User: The target is ribosome-binding factor A from Psittacicella: MQKNFKRSDRVASEIQKQLSIILQREINANEYGLISVNKIEISPDLMYVKAFVSFLDLGNSNLLSTEEKLKHLSKQTPYIRSLLSKSVKLRVVPEIRFIHDDSADKLDHMNRLIKSINKTA

The starting nanobody is: EVQLVESGGGLVQPGGSLRLSCAASGFYDDDYSMSWVRQAPGKGLEWVATISGDGDVTDYVDSVKGRFTISRDNAKKSLYLQMNSLRAEDTAVYYCAKGAFPPRSGESRGQGTLVTVSS

Model: All structures and binding outcomes here are predicted by computation, not measured.

User: With each chain numbered sequentially, what does D59->Y in the binder's CDR2 do?

Model: It is predicted to be advantageous and enters the parent sequence. Aspartate lies against target Y79, while tyrosine reaches both P78 and Y79. An aromatic ring plausibly suits these two rings on the target helix better than a charge does.

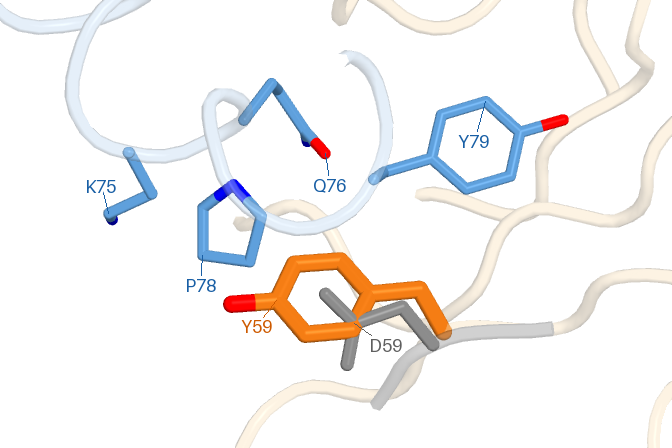
D59->Y is shown with the old side chain in gray, the new in orange, and target K75, Q76, P78 and Y79 in blue. Throughout, dashed lines are the polar contacts of just the one model drawn; the discussion ignores those that don't recur across predictions.

User: What about D31->Y/P103->R?

Model: This design is far less likely to bind, by the model. In the parent sequence, D31 in CDR1 hydrogen-bonds through its backbone to target R25, and P103 in CDR3 grazes target E31. The variant has no reliable placement, so contacts cannot show which substitution is responsible.

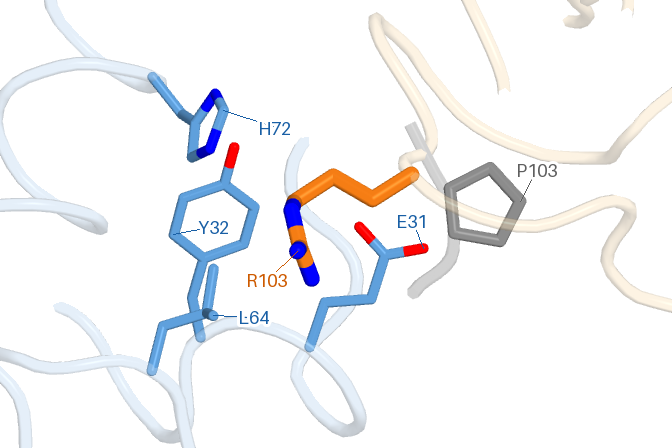
P103->R is shown near target E31, Y32, L64 and H72.

User: How does A100->L/R104->N in CDR3 fare?

Model: It comes out behind in the prediction. Leucine keeps alanine's backbone pairing with target E26 and reaches I80, but binder F101 loses contact with target Q76 and I80. Asparagine trades arginine's contacts with target E31, N60 and L64 for N62. Either crowding or the lost arginine contacts could be the cause.

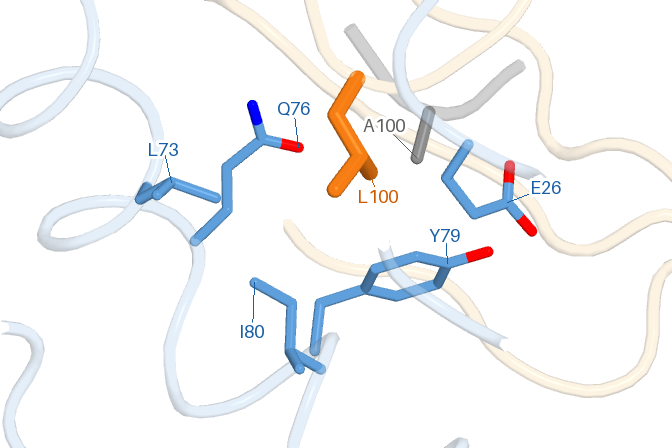
A100->L is shown among target E26, Q76, Y79 and I80.

User: And S33->D/Y59->F?

Model: The pair is predicted to be severely damaging, with no dependable bound structure. Binder S33 in CDR1 hydrogen-bonds to target E26 and Y79, while Y59 rests on target P78 and Y79. Aspartate may repel E26, though the loss of the tyrosine hydroxyl is not tested separately.

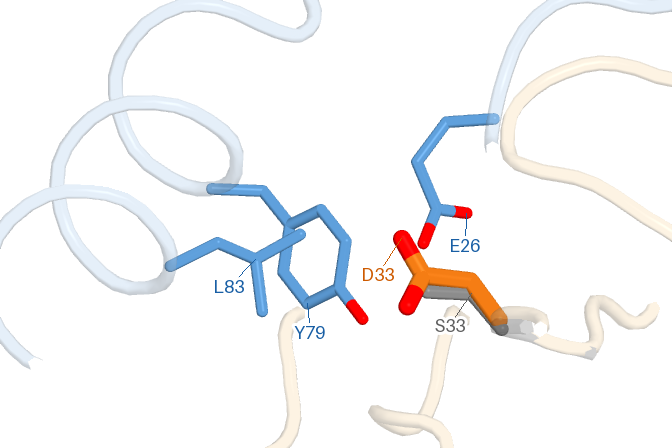
S33->D is overlaid on the parent pose beside target E26, Y79 and L83.

User: What happens with V57->Y in CDR2?

Model: Binding becomes less likely, by the model. Valine touches target Y79, S82 and K86, whereas tyrosine keeps only S82 and K86. Its ring may be too bulky to settle against Y79.

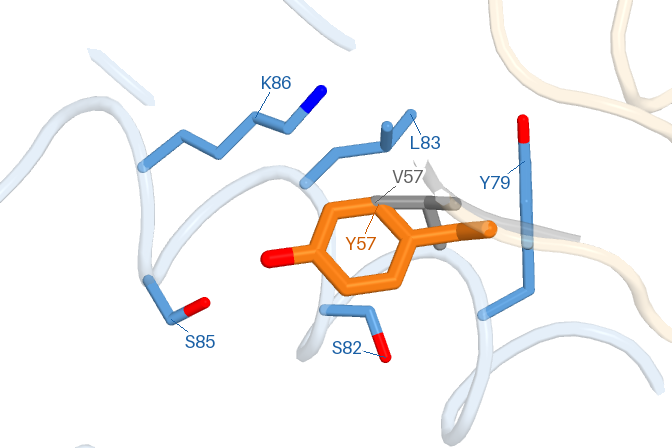
V57->Y is shown beside target Y79, S82, L83 and K86.

User: What about V57->I/E107->G?

Model: This design comes out ahead in the prediction and becomes the parent sequence. Isoleucine keeps valine's contacts and adds target L83, while binder Y59 gains contacts with target K75 and Q76. Position 107 in CDR3 has no lasting contact either way. Better hydrophobic packing is a plausible reason, but neither substitution is isolated.

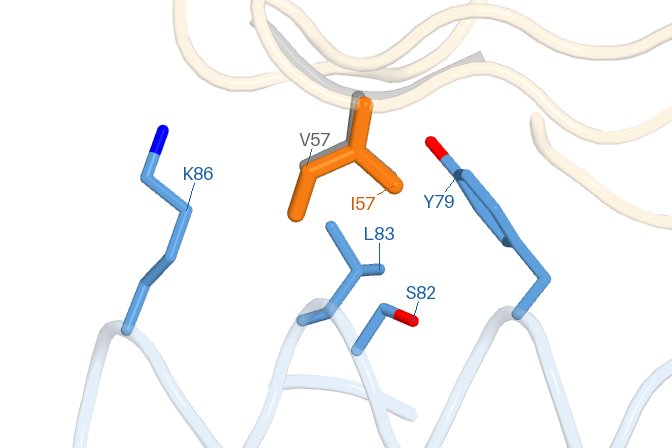
V57->I is shown against target Y79, S82, L83 and K86.

User: How does F101->Y in CDR3 do?

Model: It is predicted to be damaging. Phenylalanine occupies a pocket formed by target E26, I27, Y32, H72, L73, Q76 and I80. Tyrosine keeps these neighbors and adds hydrogen bonds, including to the L73 backbone, while binder Y59 loses its bond to target K75. The contacts give no clear explanation, though burying a hydroxyl may be costly.

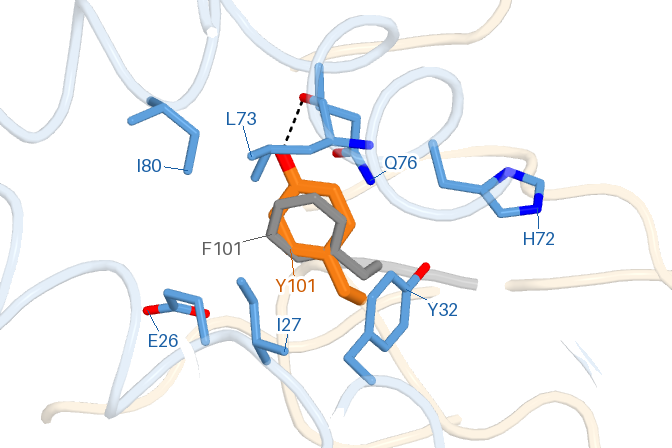
F101->Y is shown among target I27, Y32, H72, L73 and I80.

User: And S33->W?

Model: By the model, this design is much less likely to bind, and its position on the target is uncertain. Tryptophan removes the small hydroxyl that bonds to target E26 and Y79, and probably cannot fit in serine's space.

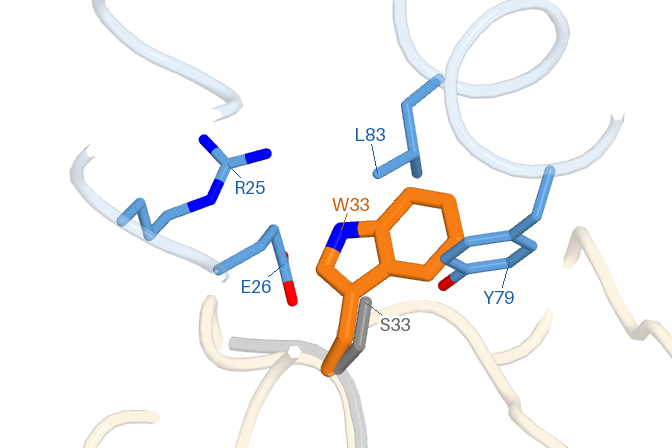
S33->W is overlaid on the parent pose near target R25, E26 and Y79.

User: What does S52->T/S108->K do?

Model: It falls far behind in the prediction. In the parent sequence, the backbone of S52 in CDR2 bonds to target Y79, and S108 in CDR3 bonds to target E31. No trustworthy complex emerges to show whether threonine's branch or lysine's length and charge is the problem.

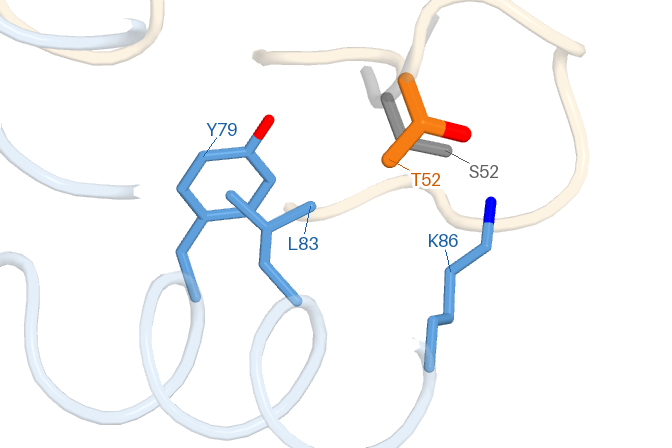
S52->T is shown near target Y79, L83 and K86.

User: How about Y32->M/F101->L?

Model: The design is more likely to bind, by the model, and both substitutions join the parent sequence. Binder residue 32 shifts its contact from target R25 to E26. Leucine touches less of the pocket than phenylalanine, retaining target I27, Y32, L73 and Q76. Binder A100 loses some contact with target E26, but T50 gains a hydrogen bond to target Q76, and R104 a salt bridge to target E31. The slimmer side chains may let the loops settle better.

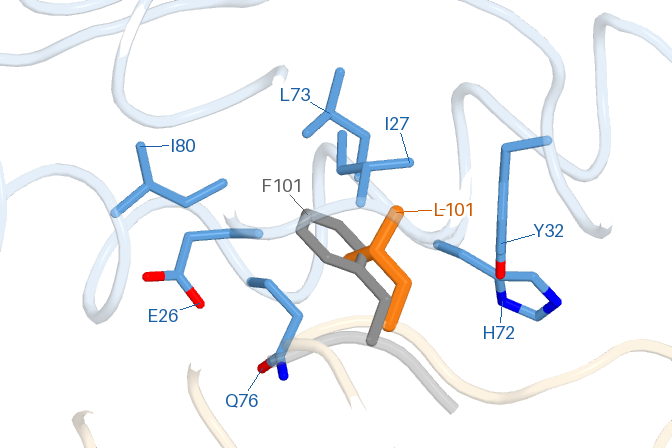
F101->L is shown among target I27, Y32, L73 and Q76.

User: What about D54->S/P103->N?

Model: Together they are predicted to be damaging. Serine gives up the salt bridge between D54 in CDR2 and target K86. Asparagine touches target E31 as proline does, but may loosen CDR3. Either change could contribute.

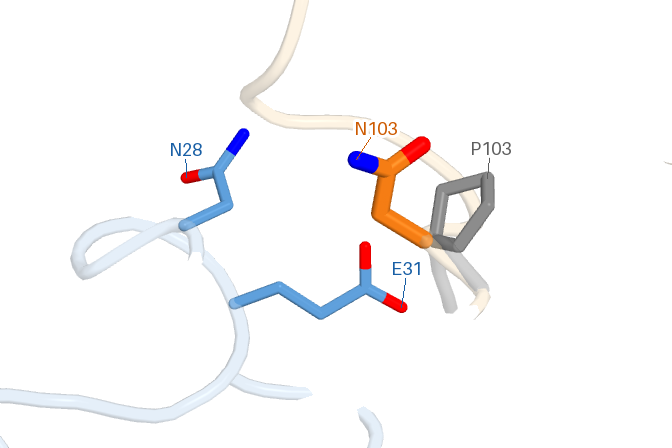
P103->N is shown beside target N28 and E31.

User: And K98->R in CDR3?

Model: It is predicted to be tolerated, with about the same result, so the parent sequence keeps lysine. Both side chains are positive and only brush target N28.

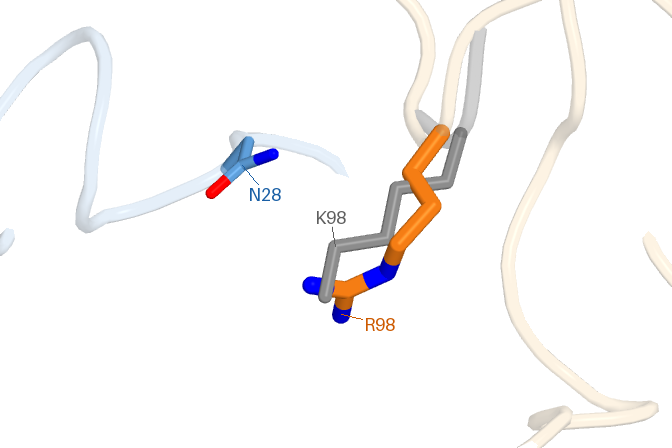
K98->R is shown near target N28.

User: What happens with L101->W?

Model: The prediction puts it far behind. Tryptophan keeps leucine's neighbors, adds target H72 and I80, and bonds to the E26 backbone. However, binder M32 loses target E26, and T50 and Y59 lose their contacts with target Q76. The large ring seems to fill the pocket at the expense of the surrounding interface.

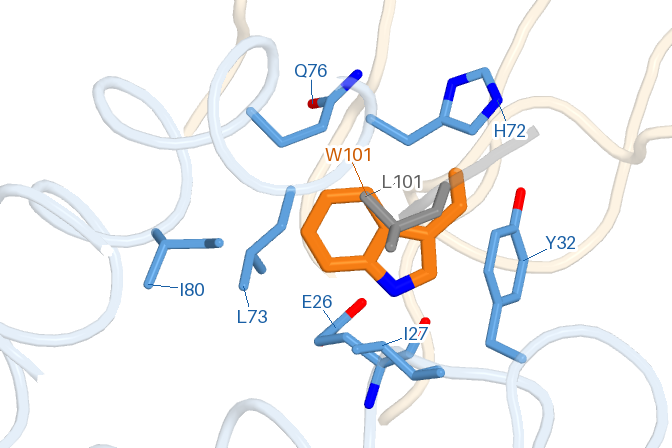
L101->W is shown among target E26, I27, Y32, H72, Q76 and I80.

User: How does S33->I/S52->L fare?

Model: Binding is far less likely, by the model, and no convincing arrangement is found. Both binder serines bond to target Y79, S52 through its backbone, and S33 also bonds to target E26. Larger, nonpolar side chains probably disrupt this close polar network.

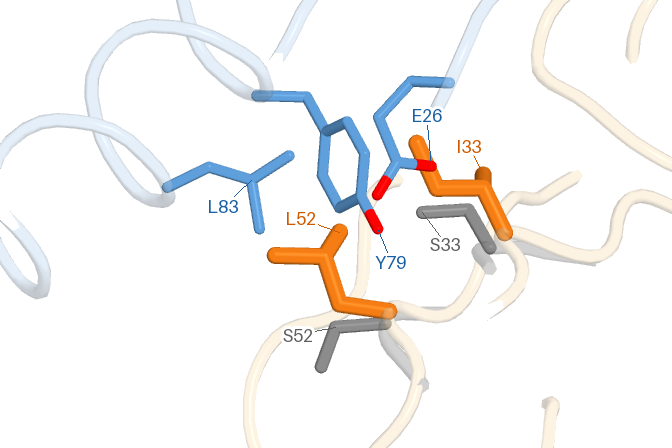
S33->I/S52->L is overlaid on the parent pose beside target E26, Y79 and L83.

User: What about G107->D?

Model: It comes out about level in the prediction, and glycine stays. Glycine only skims target E31, and aspartate has no stable contact. Binder S105 and S108 gain hydrogen bonds to E31 while R104 loses its salt bridge there, so the changes may offset each other.

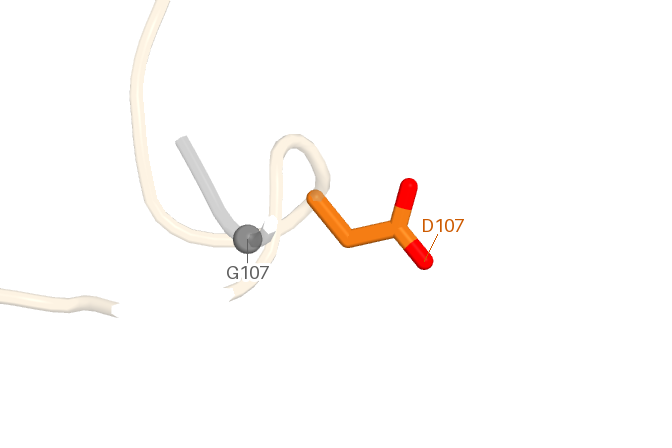
G107->D is shown with the old binder overlaid on the new pose and no target residue close enough to draw.

User: And A100->Y?

Model: This substitution is predicted to be highly damaging. Alanine touches target Y79 and bonds through its backbone to E26 and Q76. Tyrosine reaches target I22, I27 and I80 but forfeits those backbone bonds, suggesting that its bulk displaces the loop.

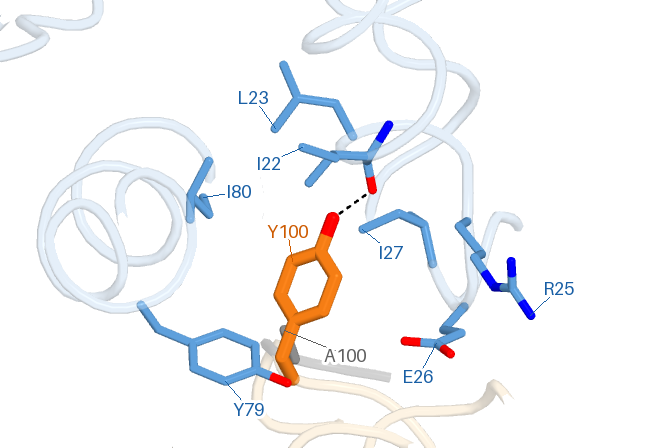
A100->Y is shown among target I22, E26, I27, Y79 and I80.

User: What does S33->E/S52->G do?

Model: It ends up far behind in the prediction, without a credible bound structure. Glutamate puts a negative charge where serine bonds to target E26, and glycine may loosen the backbone that bonds to target Y79. Their effects cannot be separated.

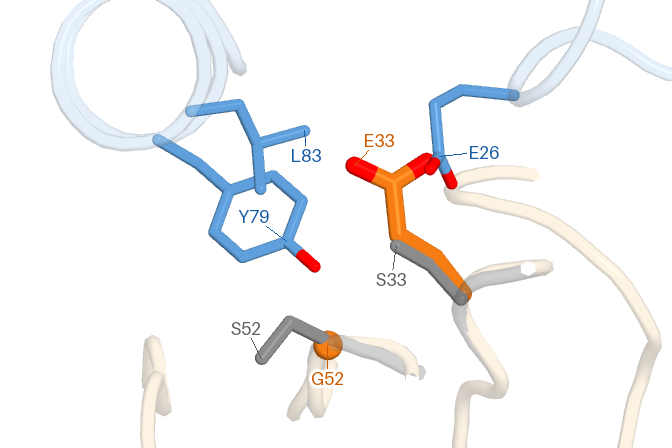
S33->E/S52->G is overlaid on the parent pose near target E26, Y79 and L83.

User: How about L101->F?

Model: Restoring phenylalanine makes binding less likely, by the model. It regains target E26, H72 and I80, but binder D31, M32 and T50 lose contacts with target R25, E26 and Q76, respectively. This isolates leucine as the preferred residue when the binder carries M32.

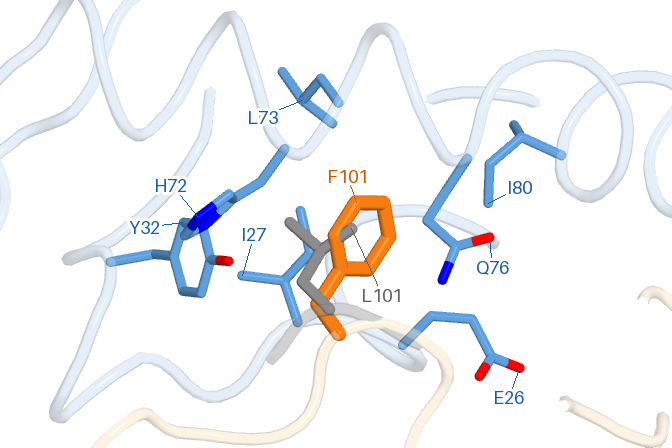
L101->F is shown among target E26, I27, Y32, H72, Q76 and I80.

User: Which design is best overall, and what does this target want from a binder?

Model: The best carries Y32->M/V57->I/D59->Y/F101->L/E107->G and is far more likely to bind than the start, by the model: EVQLVESGGGLVQPGGSLRLSCAASGFYDDDMSMSWVRQAPGKGLEWVATISGDGDITYYVDSVKGRFTISRDNAKKSLYLQMNSLRAEDTAVYYCAKGALPPRSGGSRGQGTLVTVSS

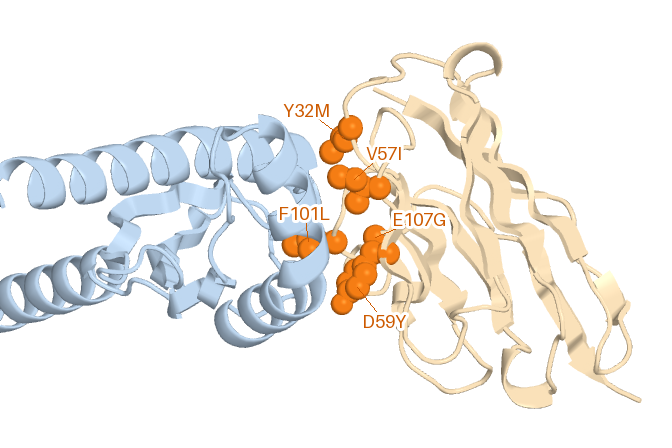
The final complex is shown with the target in pale blue, the binder in pale orange and the substituted side chains as orange spheres.

The predictions favor small binder residues at the center of the interface: S33 to hydrogen-bond with target E26 and Y79, and A100 to bring its backbone against target E26 and Q76. At binder position 101, they prefer leucine to the aromatic residues for the pocket lined by target I27, Y32 and L73.

Along the target helix bearing Y79, they favor a branched aliphatic residue at binder position 57 and tyrosine at 59. The best design also keeps S52 beside target Y79, acidic D54 and D56 opposite target K86, and P103 and R104 against target E31, though none is tested alone. Binder positions 98 and 107 tolerate the substitutions tried.

The predictions argue against bulky or acidic residues at binder position 33 and against large rings at 57, 100 or 101, even where a ring touches more of the target.